An antibody Fv against a cyanobacterial CopG domain protein

A glutamate on an exposed helix was the most distinctive residue of this site, ringed in the starting model by hydrogen bonds from one antibody loop. It belonged to the target, a ribbon-helix-helix CopG domain-containing protein from Cyanophyceae. No binder here was made or assayed, so every structure and outcome is a computed prediction.

Target sequence: MKLETQINFRTSSEIKEEIEKIANNRGVRPSQLLNEIVADFVKRQGNQKSEKPNLEKVYEMLSLQGQRLELLEKQQQEMAKKSVA

Starting Fv: VH: DVQLQESGPSLVKPSQTLSLTCSVTGDSITRNYWSWIRKFPGNRLEYMGYVGFAGTTLYNPSLKSRISITRDTSKNQYYLDLNSVTTEDTATYYCANGALEYWGQGTLVTVSA VL: DIVLTQSPATLSVTPGNSVSLSCRASQSVGKQLHWYQQKSHESPRLLIKFASKRESGIPSRFSGSGSGTDFTLSINSVETEDFGMYFCQQRHSDLQTFGGGTKLEIK

In silico complex, binder last:
């Protein structure tokens, strides 16, 4: 990524010290860490718009996690109404 | 604990793309930086680049037009692609975390006709 | 790029003696200088981080010193398992770089 601009802000000494510690533990500079954090935040704002649920995704999320059982039980209850018509 | 394992072909022909996979266990690749390093014959180490937890990358400028580091978070793997290789790309390739505390065992890739 | 120059290129030592390995940076790296050991057929092993902090599990005979441009890795009473390559590495710049290495071998 080509970094040609700069954003400046003030923060507490405690936050600065913690960011420096985290950056050191991950083997990067504080500016690289902060840029990654902000890039992730910006990416998540875009993804919120694109992650609207649709029926296919809802079925995939429910398919093996237990909530699909509730849907099947409701269908079975409706089918258990025998020969009313 | 974190473990890394390189995989891929050991022989690649000149002008082709060298493609390697690093499989990570014991940590999620979404929580750290992940690097590729290579060691040439003669014991010279070269840092190639990283991919970060949000998917940003840094590449060694000497490789910038040829290198790509990508990841698949669902498989907990990250990848090295090095295009247009020559015999000078013959090296042992290592994956490692960002702080270079945990390294894979290395895989020798030979570029030869 | 920050160039790290390691000297000597090869260092021959009798086990039990002590040695010092030098790493010199082309510009100041503060304390962002790290030392690795690599034995034959093994991956690099982190020894010292931030110039002087021993990594967990590293024997106390290994120590590091220096700041800025001049750094030293010291090994007191070298043991036979210590022979191999030693590399310094800097993380001061966006691009990490390694020194050319010092080969520690039996005299």
């Amino acid at each position: 990524m080509k970094l040609e601009t700069q954003i400046n802000f003030r923060t507490s000494s405690e936050i600065k010290e913690e960011i420096e510690k985290i950056a050191n533990n991950r083997g990067v500079r504080p500016s690289q860490l902060l840029n990654e954090i902000v890039a992730d935040f910006v990416k998540r704002q875009g993804n919120q718009k694109s992650e609207k649920p649709n029926l296919e995704k809802v079925y995939e999320m429910l398919s093996l996690q237990g909530q699909r059982l509730e849907l099947l039980e409701k269908q079975q209850q409706e089918m258990a109404k025998k020969s009313v018509a | 604990d974190v473990q890394l394992q390189e995989s891929g072909p050991s022989l690649v022909k000149p002008s082709q793309t060298l493609s390697l996979t690093c499989s990570v266990t014991g940590d999620s690749i979404t929580r750290n930086y992940w690097s590729w390093i290579r060691k040439f014959p003669g014991n010279r180490l070269e840092y190639m680049g990283y991919v970060g937890f949000a998917g940003t990358t840094l590449y060694n400028p000497s490789l910038k037009s040829r290198i790509s580091i990508t990841r698949d978070t669902s498989k907990n793997q990250y990848y090295l692609d090095l295009n247009s290789v020559t015999t000078e790309d013959t090296a042992t390739y290592y994956c490692a975390n960002g702080a270079l505390e945990y390294w894979g065992q290395g895989t020798l890739v030979t570029v030869s006709a | 790029d920050i160039v790290l120059t390691q000297s000597p290129a090869t260092l021959s030592v009798t086990p039990g003696n002590s040695v010092s390995l030098s790493c010199r940076a082309s510009q100041s790296v503060g304390k962002q200088l790290h030392w690795y050991q690599q034995k034959s057929h093994e991956s690099p092993r982190l020894l010292i981080k931030f110039a002087s902090k021993r990594e967990s599990g590293i024997p106390s005979r290994f120590s590091g010193s220096g700041s800025g441009t001049d750094f030293t890795l010291s090994i007191n009473s070298v043991e036979t398992e210590d022979f191999g390559m030693y590399f310094c590495q800097q993380r001061h710049s966006d691009l990490q770089t390694f020194g050319g290495g010092t080969k520690l071998e039996i005299k």

HC and LC denote the binder's heavy and light chains, each numbered sequentially. The glutamate, target E36, was held by HC F53, A54, G55 and T56 of CDR-H2. HC Y33 lay against target R26, V28 and E36, while the LC reached target N24, G27, R29 and Q32. Each mutant was built on the best design so far, called the working design, and compared with it.

The HC A99Q/LC H92K form was predicted to grip the target less tightly. HC A99 in CDR-H3 had made a backbone-to-backbone hydrogen bond with target R26, and the backbone of LC H92 in CDR-L3 had bonded to target R29. The mutant could not be placed reliably, leaving the cause unclear, and was dropped.

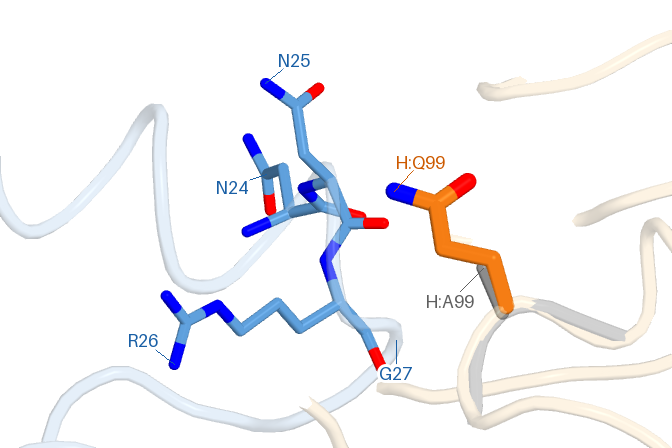
HC A99Q is overlaid on the earlier pose near target N24 to G27, with the old side chain gray, the new one orange and target residues blue. In every panel, a dashed line is a polar contact in that particular model; the text goes by what most predictions agree on, which may be fewer bonds.

Scoring HC T56S/A99L suggested poorer binding. HC T56 had rested against target M1 and E36, bonding to E36 through both backbone and side chain. Serine retains a hydroxyl, and leucine adds bulk near target R26, but without a dependable pose neither could be blamed. The starting design stayed.

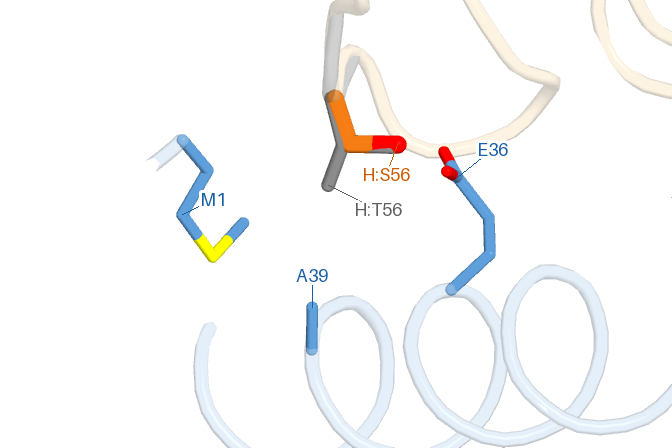
HC T56S is overlaid on the earlier pose beside target M1, E36 and A39.

What HC R31K/LC H92N did to predicted binding was strengthen it. Lysine in CDR-H1 kept the positive charge and only grazed target R26, as arginine had. LC N92 lost the backbone bond to target R29 and merely brushed it. These contacts did not explain the gain, but both replacements entered the working design.

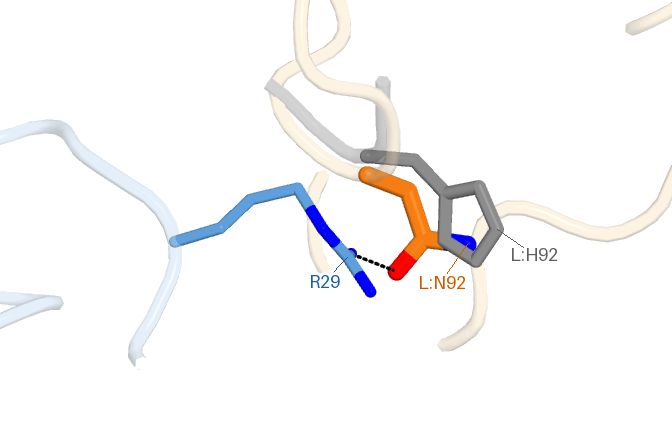
LC H92N is shown beside target R29.

Modelled binding with HC Y33F/LC Q96P improved. Losing the hydroxyl cost HC 33 a hydrogen bond to the backbone of target Q32, but the ring kept R26, V28 and E36 and added L33, plausibly suiting this partly nonpolar patch. Proline in CDR-L3 gave up a bond to the backbone of target G27 and made no lasting contact. HC A54 gained target A39, while HC R71 came near the like-charged target K43. The pair was carried forward, with their separate contributions unknown.

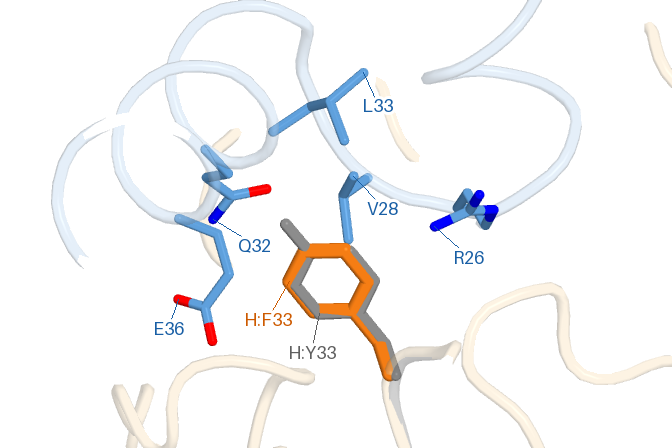
HC Y33F is shown among target R26, V28, Q32, L33 and E36.

The HC G52R/F53K form was expected to grip far less tightly. HC G52 had just skimmed target E36, while HC F53 had covered target L33, E36 and I37. No trustworthy pose emerged. Two long cations might seem to suit a glutamate, but they may have crowded the loop and sacrificed its hydrophobic contact. Neither was kept.

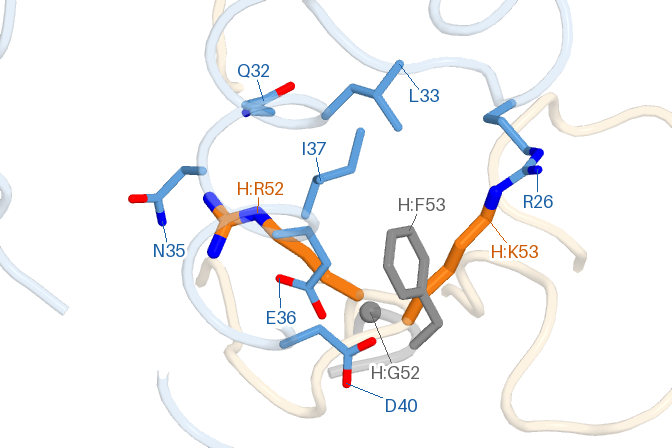
HC G52R/F53K is overlaid on the earlier pose near target L33, E36, I37 and D40.

Scoring HC N32H/T57D pointed to poorer binding. Histidine lost the asparagine's faint contact with target R26, and aspartate brushed target M1 as threonine had. HC A54 gained a backbone bond to target K43 but left A39, and HC R71 moved away from K43. These mixed changes offered no clear cause, and the working design stood.

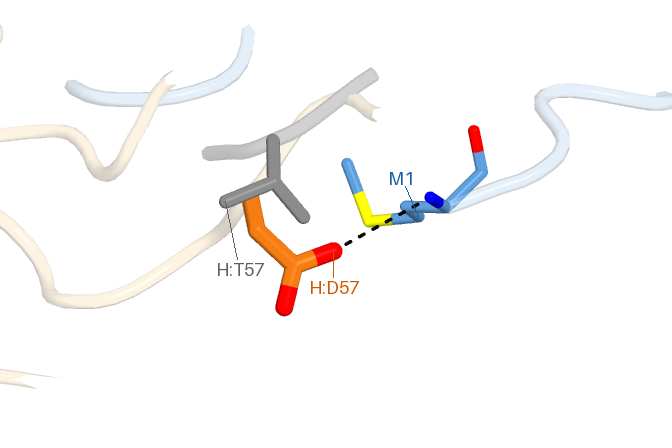
HC T57D is shown beside target M1.

The computed effect of HC L58F/G98T was to strengthen binding. Phenylalanine, like leucine, only skimmed target Q32. Threonine in CDR-H3 added a light touch on target V28 to those on R26 and G27. HC Y50 now pressed against target V28 and HC A99 against R26, so the benefit may have come through better seating of neighbors. Both replacements were retained.

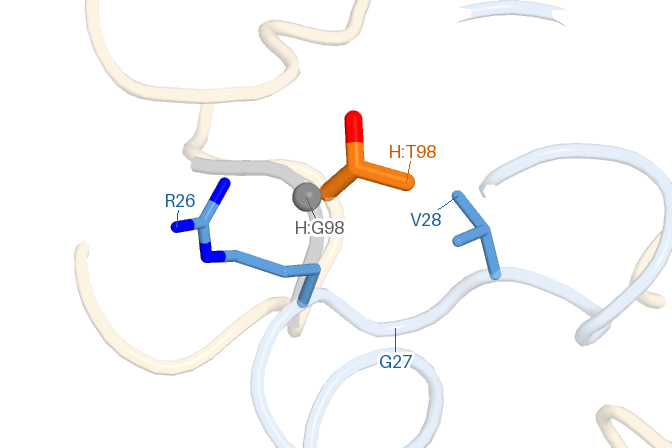
HC G98T is shown beside target R26, G27 and V28.

Predicted binding with HC G52A/T98S worsened. Alanine pressed on target E36, which glycine had hardly reached, and serine kept threonine's light contacts with target R26, G27 and V28. As with arginine earlier, a side chain at HC 52 may have crowded the loop, though the methyl lost at HC 98 could also have mattered. The pair was discarded.

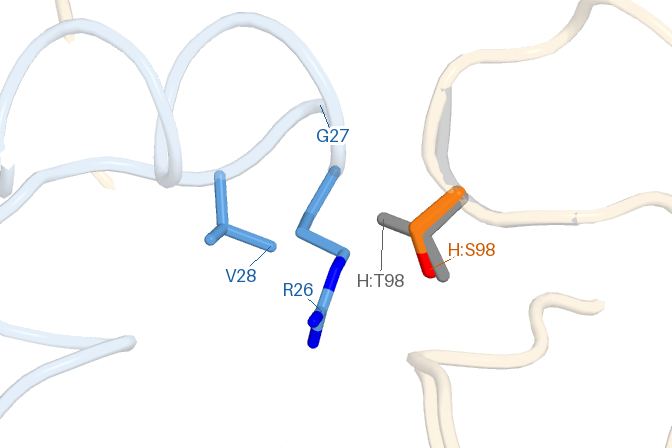
HC T98S is shown beside target R26, G27 and V28.

The HC N32R/T57M form gripped less tightly in the model. Both longer side chains lost the faint original contacts, with target R26 and M1 respectively. HC T98 gained a bond to the target R26 backbone and contact with V28, but HC K31 lost its backbone bond to R26 and HC Y50 left V28. The exchange was apparently unfavorable and was not adopted.

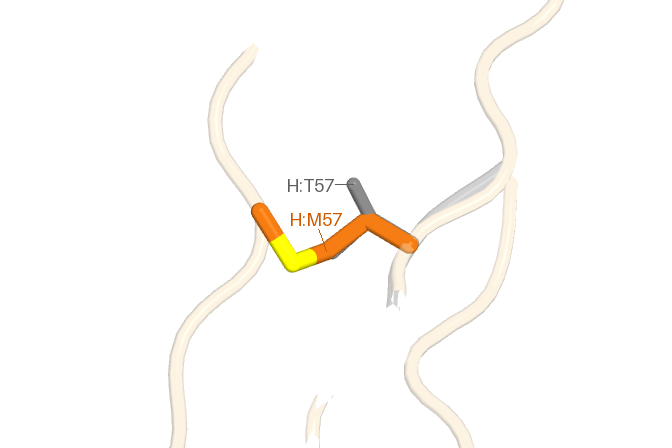
HC T57M is shown with the old binder overlaid on the new pose and no target residue near enough to draw.

Scoring HC G55S/T56A suggested weaker binding. Serine lost glycine's backbone bond to target E36, only grazing E36 and K43. Alanine kept its backbone bond to E36 but lost the side-chain bond and the contact with target M1, and HC A54 left target A39. Fewer bonds to the glutamate probably contributed, and the working design was unchanged.

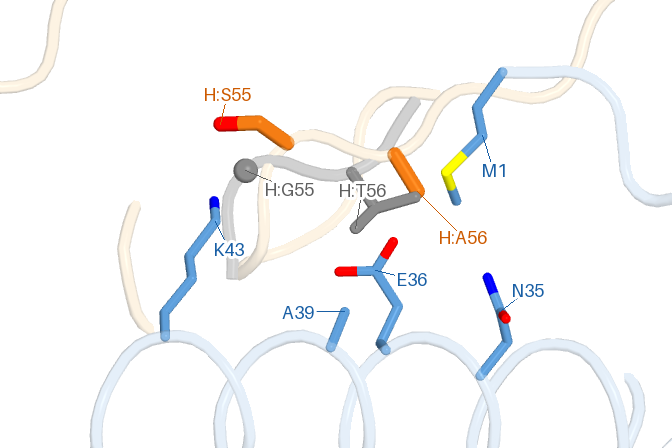
HC G55S/T56A is shown near target M1, E36, A39 and K43.

What HC T56H/LC R91T did to expected binding was weaken it. Histidine kept the backbone bond to target E36 and reached A39, but lost M1 and the side-chain bond, while HC G55 also let go of E36. LC T91 kept a backbone bond to target R29 but lacked arginine's contact with G27. Losses on either chain could have been responsible, and the mutant was set aside.

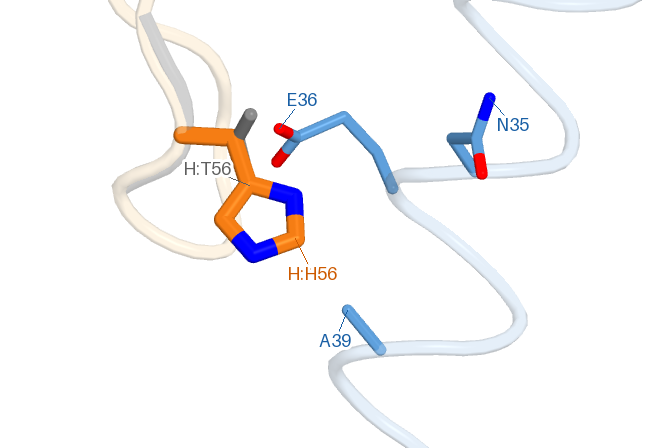
HC T56H is shown near target N35, E36 and A39, with the old binder overlaid on the new pose.

Computed binding with HC A54D/T56N worsened sharply. Alanine had nestled against target E36, A39 and D40 and bonded through its backbone to E36 and K43. Aspartate kept only the E36 contacts and brought a negative charge near D40, a likely repulsion. Asparagine touched E36 but lost both bonds to it and the M1 contact. HC G55 and K31 lost their bonds too, and HC F53 left target I37. Neither replacement was kept.

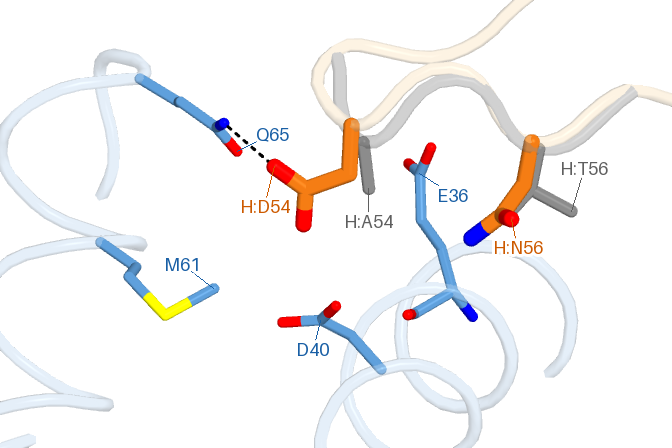
HC A54D/T56N is shown near target E36 and D40, with the old binder overlaid on the new pose.

The HC T56K/T57F form was predicted to hold the target less tightly. Lysine lay along target M1, N35, E36 and A39, and phenylalanine settled on M1, which threonine had only brushed. Yet the HC 56 side-chain bond and HC G55 backbone bond to E36 disappeared. Broader contact seemingly did not compensate, and the working design remained.

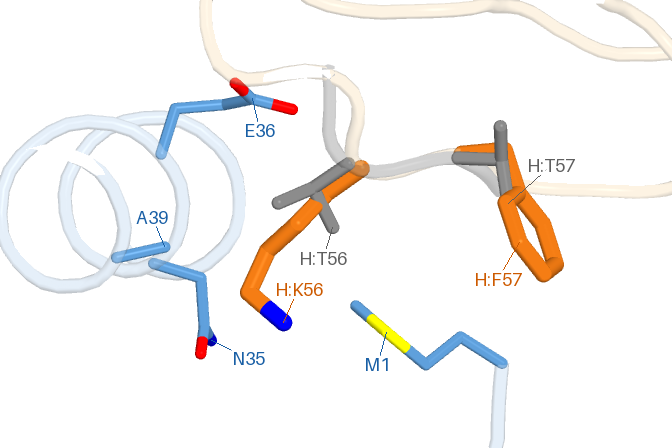
HC T56K/T57F is shown beside target M1, N35, E36 and A39.

Scoring HC F33L/LC S93N suggested far poorer binding. Leucine kept target R26 and E36 but lost the ring's hydrophobic partners, V28 and L33. LC N93 grazed target R29 just as serine had. Backbone bonds from HC K31 to target R26 and from HC G55 and T56 to E36 also vanished. The ring may have helped seat both loops, although its effect was not isolated. This pair was dropped.

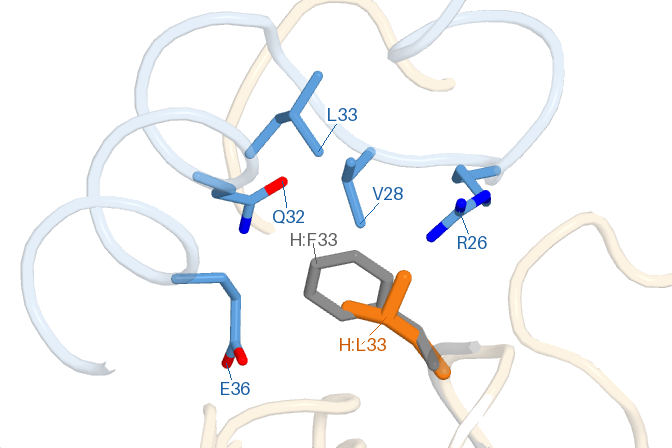
HC F33L is shown among target R26, V28, Q32, L33 and E36.

The modelled effect of HC G52K/T56R was to weaken binding greatly. Long cations replaced the glycine next to target E36 and the threonine bonded to it. No reliable pose resulted, so crowding was only a possible explanation, and neither replacement was carried forward.

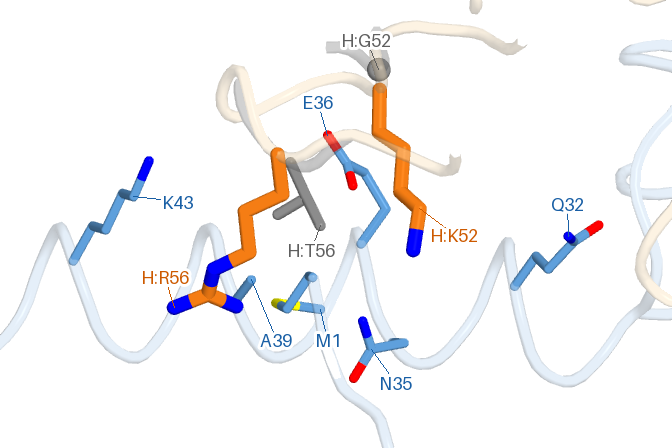
HC G52K/T56R is overlaid on the earlier pose near target M1, N35, E36 and A39.

The best design overall carried HC R31K/Y33F/L58F/G98T and LC H92N/Q96P. It was predicted to bind far better than the start, with moderate confidence in its interface.

Final Fv: VH: DVQLQESGPSLVKPSQTLSLTCSVTGDSITKNFWSWIRKFPGNRLEYMGYVGFAGTTFYNPSLKSRISITRDTSKNQYYLDLNSVTTEDTATYYCANTALEYWGQGTLVTVSA VL: DIVLTQSPATLSVTPGNSVSLSCRASQSVGKQLHWYQQKSHESPRLLIKFASKRESGIPSRFSGSGSGTDFTLSINSVETEDFGMYFCQQRNSDLPTFGGGTKLEIK

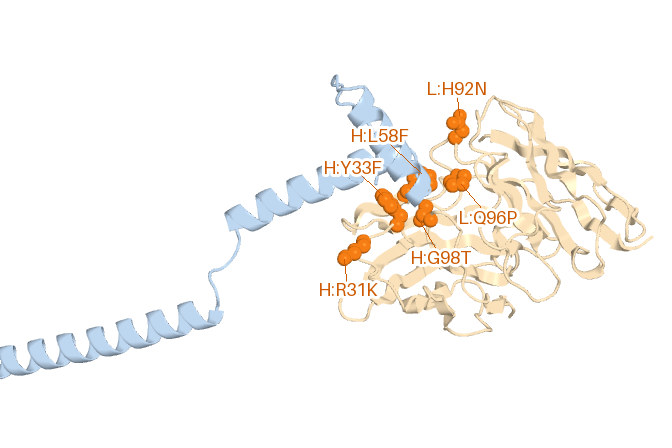
The final complex shows the target in pale blue, the binder in pale orange and side chains differing from the start as orange spheres.

The predictions favored a compact CDR-H2 around target E36, with backbone bonds from HC 53 to 56, glycine at HC 52 and 55, alanine at HC 54 and threonine's hydroxyl at HC 56. They favored aromatic rings on the neighboring hydrophobic surface: HC F33 on target V28 and L33, HC F53 on L33 and I37, and HC Y50 on V28 and Q32. The backbones of HC K31 and a small HC A99 held target R26. LC Q32 and F50 met target N24, LC R91 met G27 and R29, and LC D94 met target Q32, though most of these LC positions were never varied.

Because replacements always came in pairs, each preference remained an inference. The models argued against bulk or positive charge at HC 52 and 56, an acid at HC 54 near target D40, losing the ring at HC 33 or 53, and trading hydrogen bonds to target E36 for broader contact.